A glycine exposed on a helix left a shallow hollow in the surface of the target, the delta subunit of a bacterial ATP synthase, and the starting nanobody was modelled against this spot. Structures and outcomes were all computed rather than measured, with the effect of each mutation inferred from the predicted interface.

Target: MTNPVTRRYASALSELATEASCFDNVVADLRGMAALLNESPALKTTLTNPGFMRDERKAVLGAVVDKGGLHAISRNFLFLLVDNNRMGVFTEILSSLEALYDEQTGRVRAEVTSASPLDDAALEQLKTHLLSVTGKKEVILETQVDPELIGGIVTRVGDLVFDGSIQTQLRLIRQKLLNQETPAEA

Starting nanobody: QVQLQESGGGLVQAGGSLRLSCAASGGTVSNYAMGWFRQAPGKEREFVAASNWLIDSTYYADSVRGRFTISRDNAKNTVYLEMNSLKPEDTAVYYCAADVNRYFIRTGPEDYDFWGQGTQVTVSS

The two are predicted to dock like this:
Amino acid sequence: MTNPVTRRYASALSELATEASCFDNVVADLRGMAALLNESPALKTTLTNPGFMRDERKAVLGAVVDKGGLHAISRNFLFLLVDNNRMGVFTEILSSLEALYDEQTGRVRAEVTSASPLDDAALEQLKTHLLSVTGKKEVILETQVDPELIGGIVTRVGDLVFDGSIQTQLRLIRQKLLNQETPAEA
Amino acid sequence: QVQLQESGGGLVQAGGSLRLSCAASGGTVSNYAMGWFRQAPGKEREFVAASNWLIDSTYYADSVRGRFTISRDNAKNTVYLEMNSLKPEDTAVYYCAADVNRYFIRTGPEDYDFWGQGTQVTVSS
């Protein structure tokens, strides 16, 4: 459920960041700001409560932005939100922006857990297969090793989880995603 | 305090590939923004790539985008830099670095608090 105001902010920012070829930077900056606000209630209150003077809110934001080294477009956008008293919906704006980002970049995130480190060939093969099956332009592989995993690997793509050898996973991923394009009979 | 040790450097022909490793001890790589920097002879240390897994974000310098990949192995507490399509211009000492400011990805060497000793990468023409 998307607020029209949040959609307009997200759309405007996405267009500007795309034209400036810095969409990656802006998303990373805003994700960082969201994470910081979640872990610092005092900072969140200061930036989102219009009961604080605007100059005070901008001074606090300036310190964060400068210390974080945020891209100029990210900085200017956050100051715009303070000026318009819209920091309270920042998280919703970021969610809308991330949806636009994923759609424009054709990205999918895959979490890969294995009993031992995967070599480059295995990672490349998995990435290539996920790209082929999903039709996406980029796969972000997040790898980790769990020595307690009894053989094989576990791959998470969205809500889907695949378990088994890398060859078995490539086959199952293909089957599952193709079947998802067919409406389930409920 | 986290301590960082790079390995995997060496001599490679142009067009070749290399994977650098950065083993961490005394701290968990997932709690930092982890970056790779490089320093060619006579030049200042420059940003190559960084990843911040708290915010699921990765950032690459334009000169390496599409050719280099940063990744991690949490079980080994190790960060990797996979370098493909290497060019003579990539010749440098490569450094792994950790930034305690884990909410953002910063690209200045002065922003990073902990550094490895470096590993030499030489790309022959």

Numbering ran sequentially along each chain. The glycine was target G32, flanked by A28, R31, A35 and L36. Mutations always refer to the binder, and each trial was compared with the parent, the best design up to that point.

Trial 1 was S57->K/N101->D/F104->R. In CDR2, S57 had packed on target A28 and hydrogen-bonded to R31. In CDR3, N101 had grazed target K67 and G68, while F104 lay against G32, M33, L36, G68 and L70. The mutations were predicted to render the binder far less sticky, and no reliable pose emerged. Charge in the nonpolar pocket was a plausible cause, though not isolated.

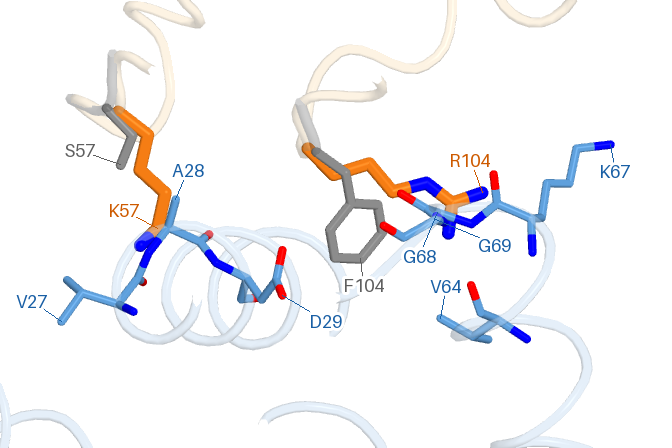
F104->R and S57->K overlaid on the parent's pose near target A28, D29 and G68, with old side chains gray, new ones orange and target residues blue. Only one of the repeated predictions is pictured each time, with dashes for its possible hydrogen bonds; the description keeps to bonds found in a majority of the models.

Trial 2, F104->T, changed only the ring in that pocket. For predicted binding it was strongly detrimental, leaving the binder's placement uncertain. Threonine was probably too short and polar to span the gap between target G32 and L70.

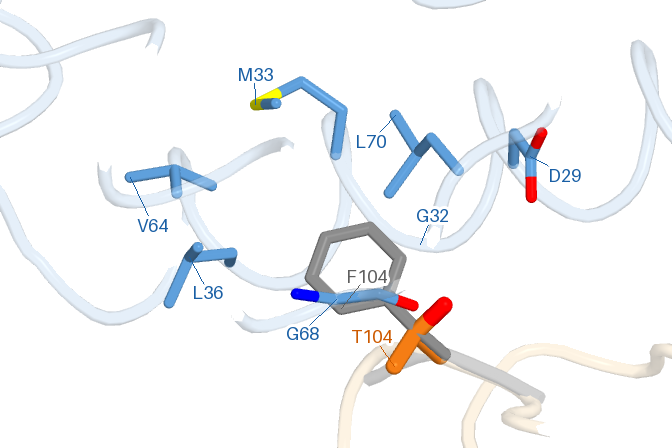
F104->T overlaid on the parent's pose among target G32, M33, L36 and L70.

Trial 3 was I55->W/Y59->N/I105->S. I55 had rested on target R31 and G32, Y59 had packed on and hydrogen-bonded to N25, and I105 had no lasting contact. Relative to the parent, the variant was expected to bind far less potently. Tryptophan may have crowded the helix, but without a credible pose no single cause could be assigned.

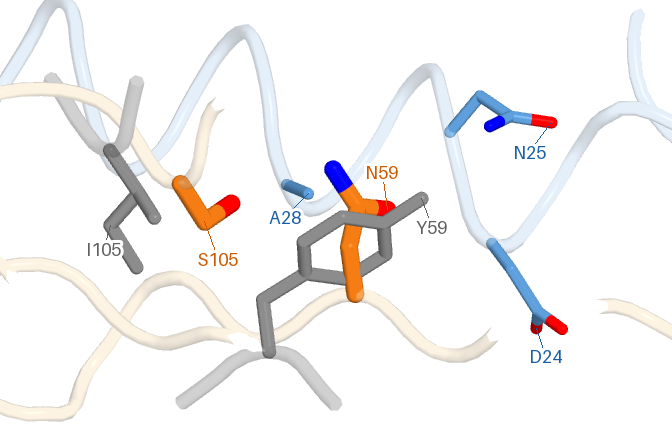
Y59->N and I105->S, shown with target D24, N25 and A28.

Trial 4, S57->A/F104->I, replaced the serine bonded to target R31 and the ring beside M33. The modelled binder became much less sticky and found no dependable position. Both new residues were nonpolar, but alanine lacked the hydroxyl and isoleucine the flat face, and either loss could have mattered.

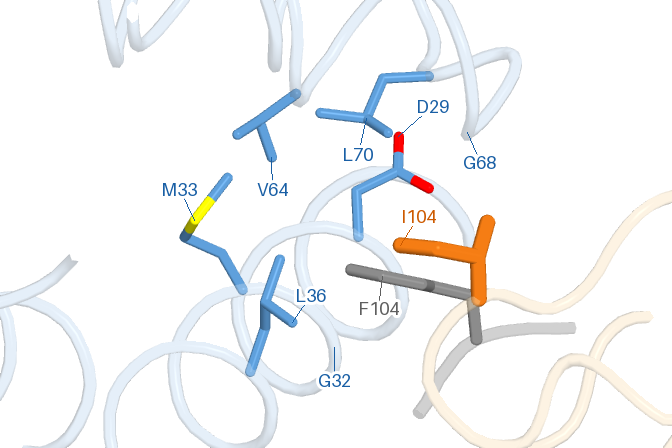
F104->I among target G32, M33, L36 and L70.

Trial 5 was S57->F/Y103->K. Besides the serine against target A28, it replaced Y103, which had covered G32, A35, L36 and E39 and hydrogen-bonded to E39. The pair was computed to be highly detrimental, with no trustworthy pose. Lysine might have paired with E39 but offered little cover for the helix, and phenylalanine may have been too large at 57.

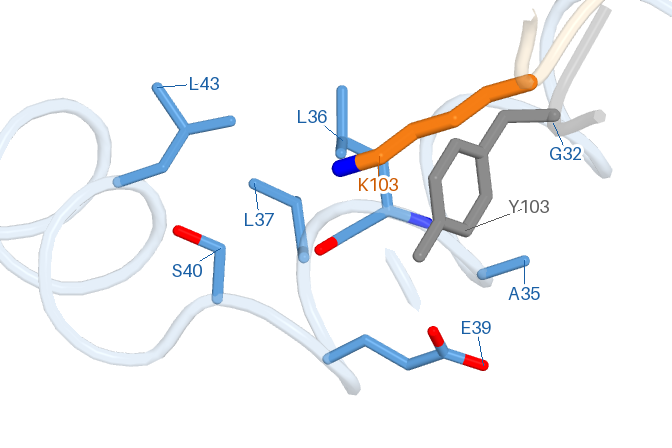
Y103->K overlaid on the parent's pose beside target A35, L36 and E39.

Trial 6, F104->M, put a flexible nonpolar chain in place of the ring contacting target M33 and L70. Predicted potency fell far below the parent's, and the pose was unresolved. Hydrophobicity alone was evidently insufficient, suggesting that the pocket favored a rigid aromatic shape.

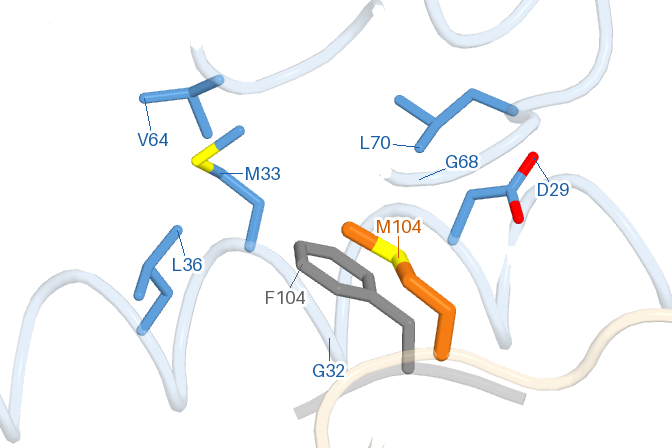
F104->M among target M33, L36, V64 and L70.

Trial 7 was R106->Y. The arginine had hydrogen-bonded to the backbone of target K67 and packed on G68. The mutation rendered the binder less sticky in the prediction. Tyrosine kept both interactions, so the contacts did not explain the decline; a positive charge may better suit the carbonyls exposed at the end of a helix.

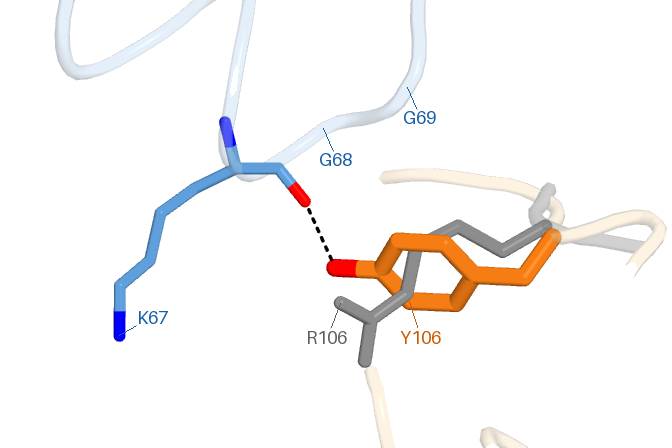
R106->Y beside target K67, G68 and G69.

Trial 8 was D56->A/N101->T/Y103->V. D56 had made a backbone hydrogen bond with target R31 while lying near the like-charged E142, N101 had brushed K67, and Y103 had reached E39. For modelled binding, the combination was severely detrimental, and no convincing complex formed. Valine may have covered too little helix, outweighing any relief of charge repulsion.

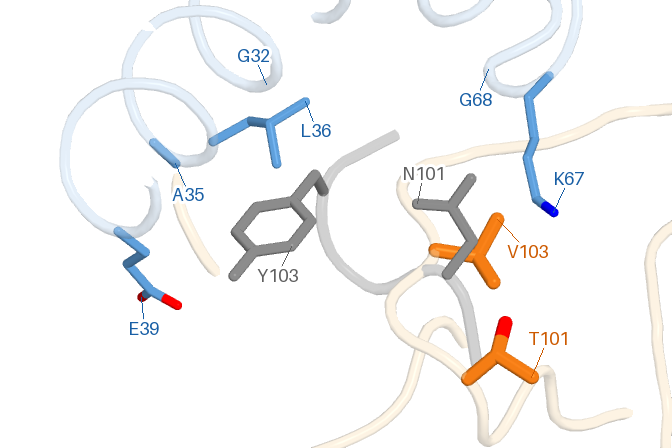
Y103->V and N101->T overlaid on the parent's pose near target L36, E39 and K67.

Trial 9, S57->D/Y103->K/R106->L, replaced side chains hydrogen-bonded to target R31, E39 and the K67 backbone, respectively. The variant was predicted to be far less potent and could not be placed reliably. Aspartate and lysine each faced an opposite charge, but that apparently did not compensate for the interactions given up.

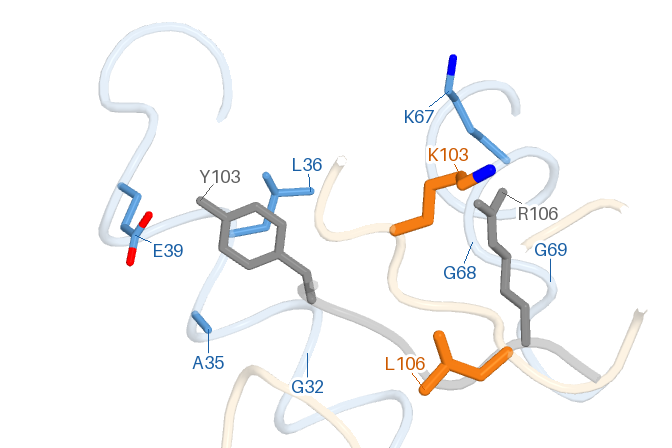
Y103->K and R106->L overlaid on the parent's pose near target E39, K67 and G68.

Trial 10 was I55->V/R106->W, altering the residues packed on target R31 and G32 and on G68, respectively. It left the binder much less sticky in the model, with its orientation in doubt. Reduced packing at 55 and an uncharged, bulky ring at 106 were both possible causes.

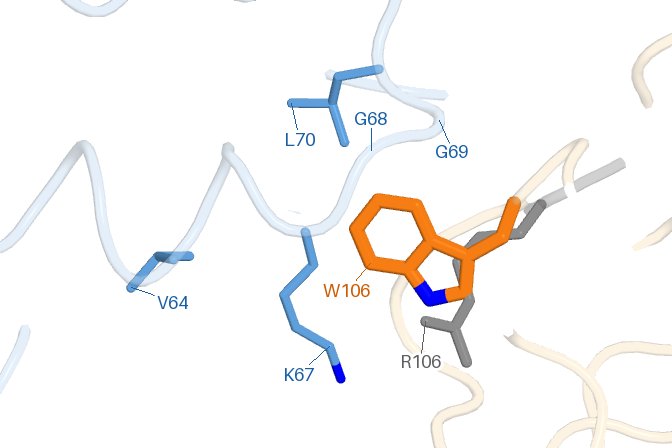
R106->W near target K67, G68 and L70.

Trial 11, D56->E/R106->G, changed the aspartate between target R31 and E142 and the arginine at the K67 backbone. The predicted effect on binding was sharply detrimental, and no pose was well supported. Glycine removed the arginine's reach altogether, while glutamate may have carried negative charge closer to E142.

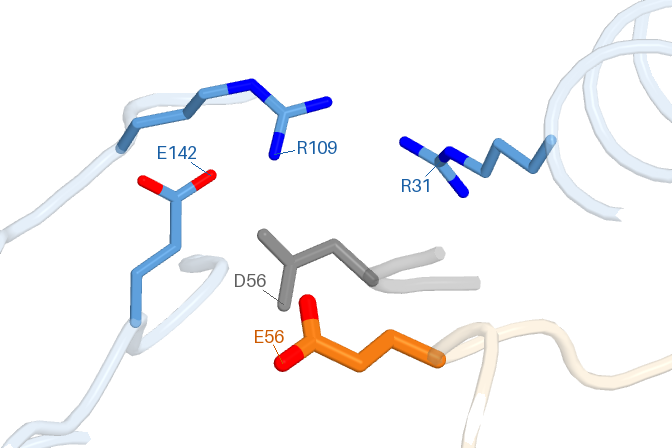
D56->E near target R31, R109 and E142.

Trial 12, Y103->I, changed only the tyrosine lying over target A35 and L36 and bonded to E39. Computed potency dropped far below that of the parent, without a settled pose. Isoleucine branches next to the backbone and may have fitted poorly against the helix, besides offering no hydrogen bond.

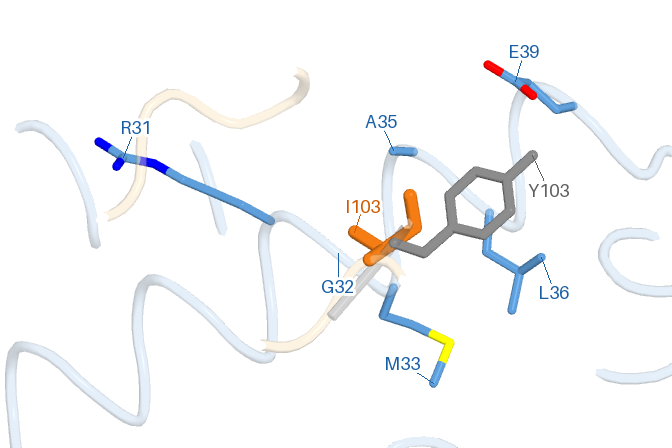
Y103->I overlaid on the parent's pose beside target G32, A35, L36 and E39.

Trial 13 was T58->W, at a CDR2 position with no persistent target contact. It was predicted to render the binder stickier, and the variant became the parent. The tryptophan only skimmed target R107, which hardly explained the gain; a larger nonpolar residue may have helped at the interface rim or steadied CDR2.

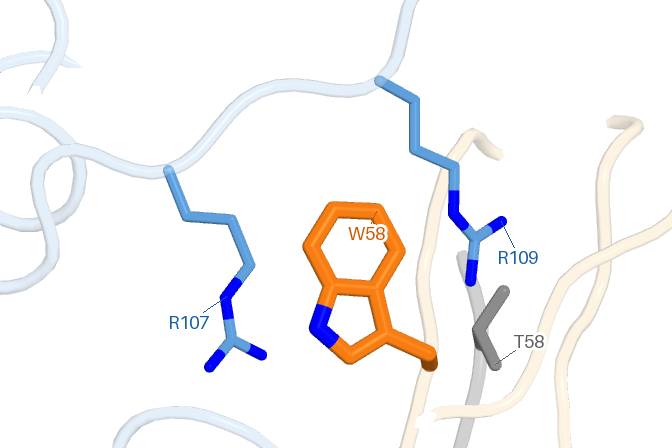
T58->W near target R107 and R109.

Trial 14, Y59->H/Y103->M/R106->W, replaced the hydrogen-bond partners of target N25, E39 and the K67 backbone. For predicted binding, this was very detrimental, and the binder had no reliable placement. Disturbing both edges of the site and its center at once may have been too much.

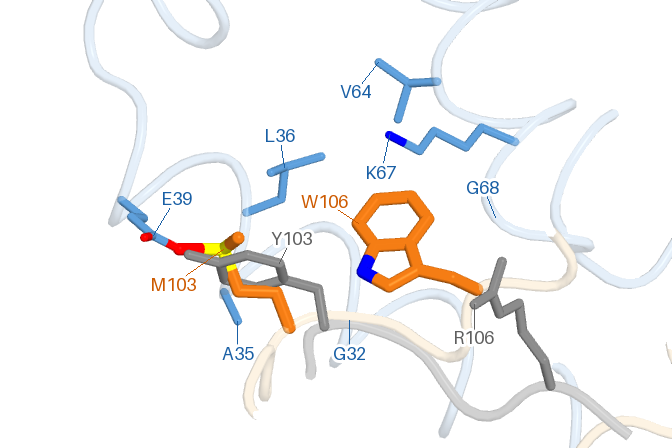
Y103->M and R106->W near target L36, E39, K67 and G68.

Trial 15 was W53->Q/R106->E. W53 had no consistent target contact, whereas R106 still bonded to the backbone of target K67. The variant was expected to be much less potent than the parent and gave no credible pose. Glutamate could not donate that hydrogen bond, although losing W53 might also have altered CDR2.

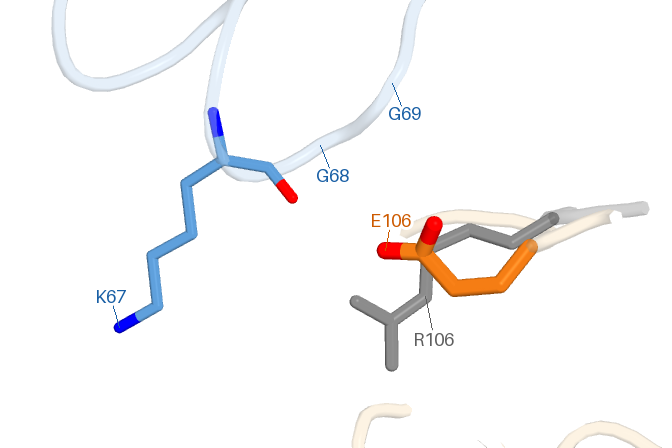
R106->E beside target K67, G68 and G69.

Trial 16, Y59->F/F104->A, removed the hydroxyl near target N25 and the ring packed on G32, M33, G68 and L70. The binder was modelled as far less sticky, with an indeterminate pose. Given the single mutations at 104, the emptied pocket was the likelier cause.

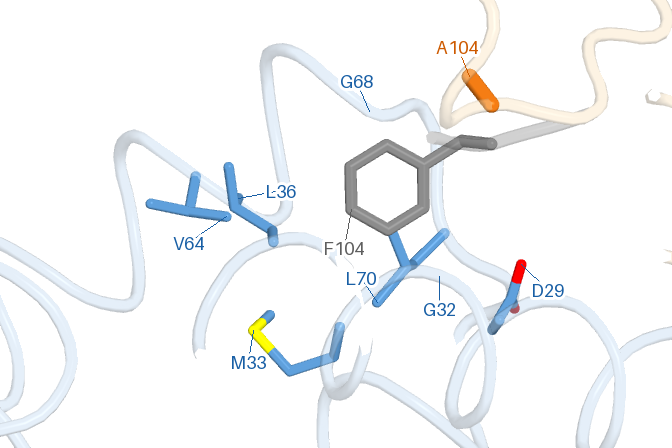
F104->A overlaid on the parent's pose among target G32, M33, G68 and L70.

Trial 17 was Y59->V/Y103->L. The first tyrosine had bonded to target N25, and the second had bonded to E39 while packing on A35 and L36. The pair was beneficial for predicted binding and was carried forward with W58. V59 packed on target D24 and N25, and L103 kept A35 and L36, so neither hydrogen bond was indispensable. Elsewhere, binder W58 reached target I140, binder T69 hydrogen-bonded to E138, and binder R19 regained a salt bridge with D120. Leucine, branching farther out, may have fitted where isoleucine had not, but neither mutation could be credited alone.

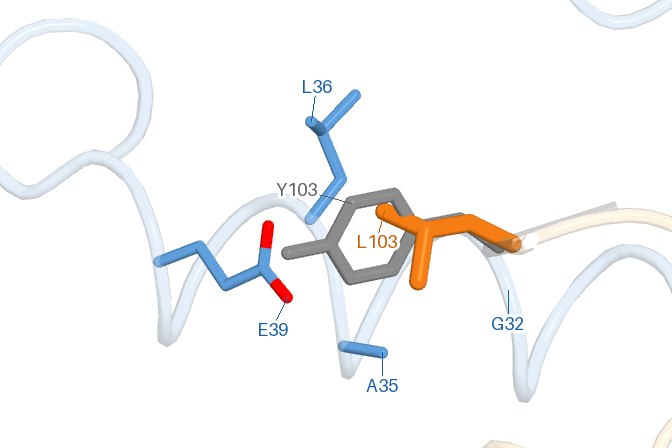
Y103->L beside target G32, A35, L36 and E39.

Trial 18 was N52->G/W58->L/L103->Y. N52 had no stable contact, W58 had packed on target R107, R109 and I140, and L103 on A35 and L36. The variant was predicted to bind more potently than the parent and was retained. The pose shifted: Y103 again covered target G32 and bonded to E39, L58 just brushed D24, and G52 made no steady contact. Binder Y60 gained a backbone hydrogen bond with target D24, R65 bonded to the S21 backbone, and F104 regained L36. Contacts with target D120, E142 and R109 were lost. A closer seat on the helix may have outweighed those losses, though the mutations were not tested separately.

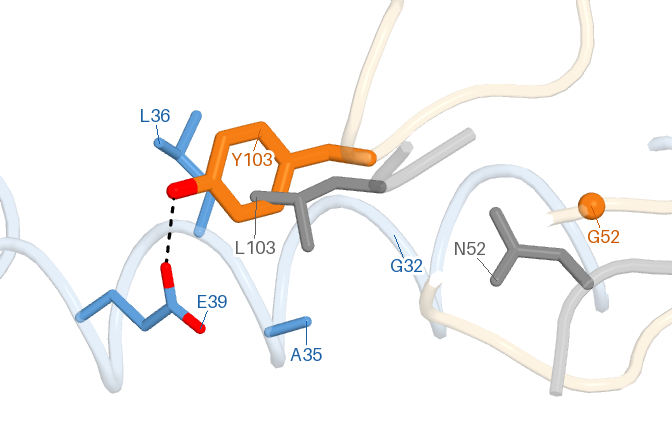
L103->Y and N52->G, shown with target G32, A35, L36 and E39.

This last variant was the best overall. It differed from the start by N52->G/T58->L/Y59->V and had a confidently modelled interface, with far better predicted binding.

Final nanobody: QVQLQESGGGLVQAGGSLRLSCAASGGTVSNYAMGWFRQAPGKEREFVAASGWLIDSLVYADSVRGRFTISRDNAKNTVYLEMNSLKPEDTAVYYCAADVNRYFIRTGPEDYDFWGQGTQVTVSS

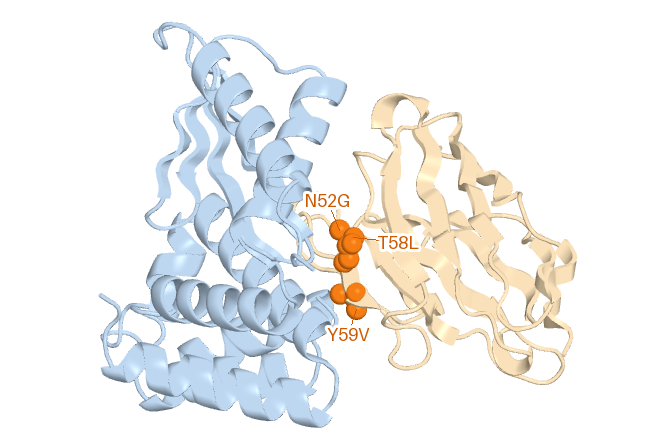
The final complex, with the target pale blue, the binder pale orange and side chains differing from the start as orange spheres.

The predictions favored two adjacent aromatic residues over target G32. Binder F104 filled the pocket bounded by M33, L36, V64, G68 and L70, while Y103 covered A35 and L36 and bonded to E39, which also formed a salt bridge with binder R102. Arginine was preferred to tyrosine at 106, against the target K67 backbone. In CDR2, the favored design had nonpolar I55 and small, polar S57 against target A28 and R31, acidic D56 paired with R31, and compact V59 on D24 and N25, with framework Y60 and R65 also holding D24. The predictions argued against replacing F104, even with another nonpolar residue, and against isoleucine at 103, although leucine was tolerated there alongside V59. The room for improvement lay around positions 52, 58 and 59, at the edge of the interface.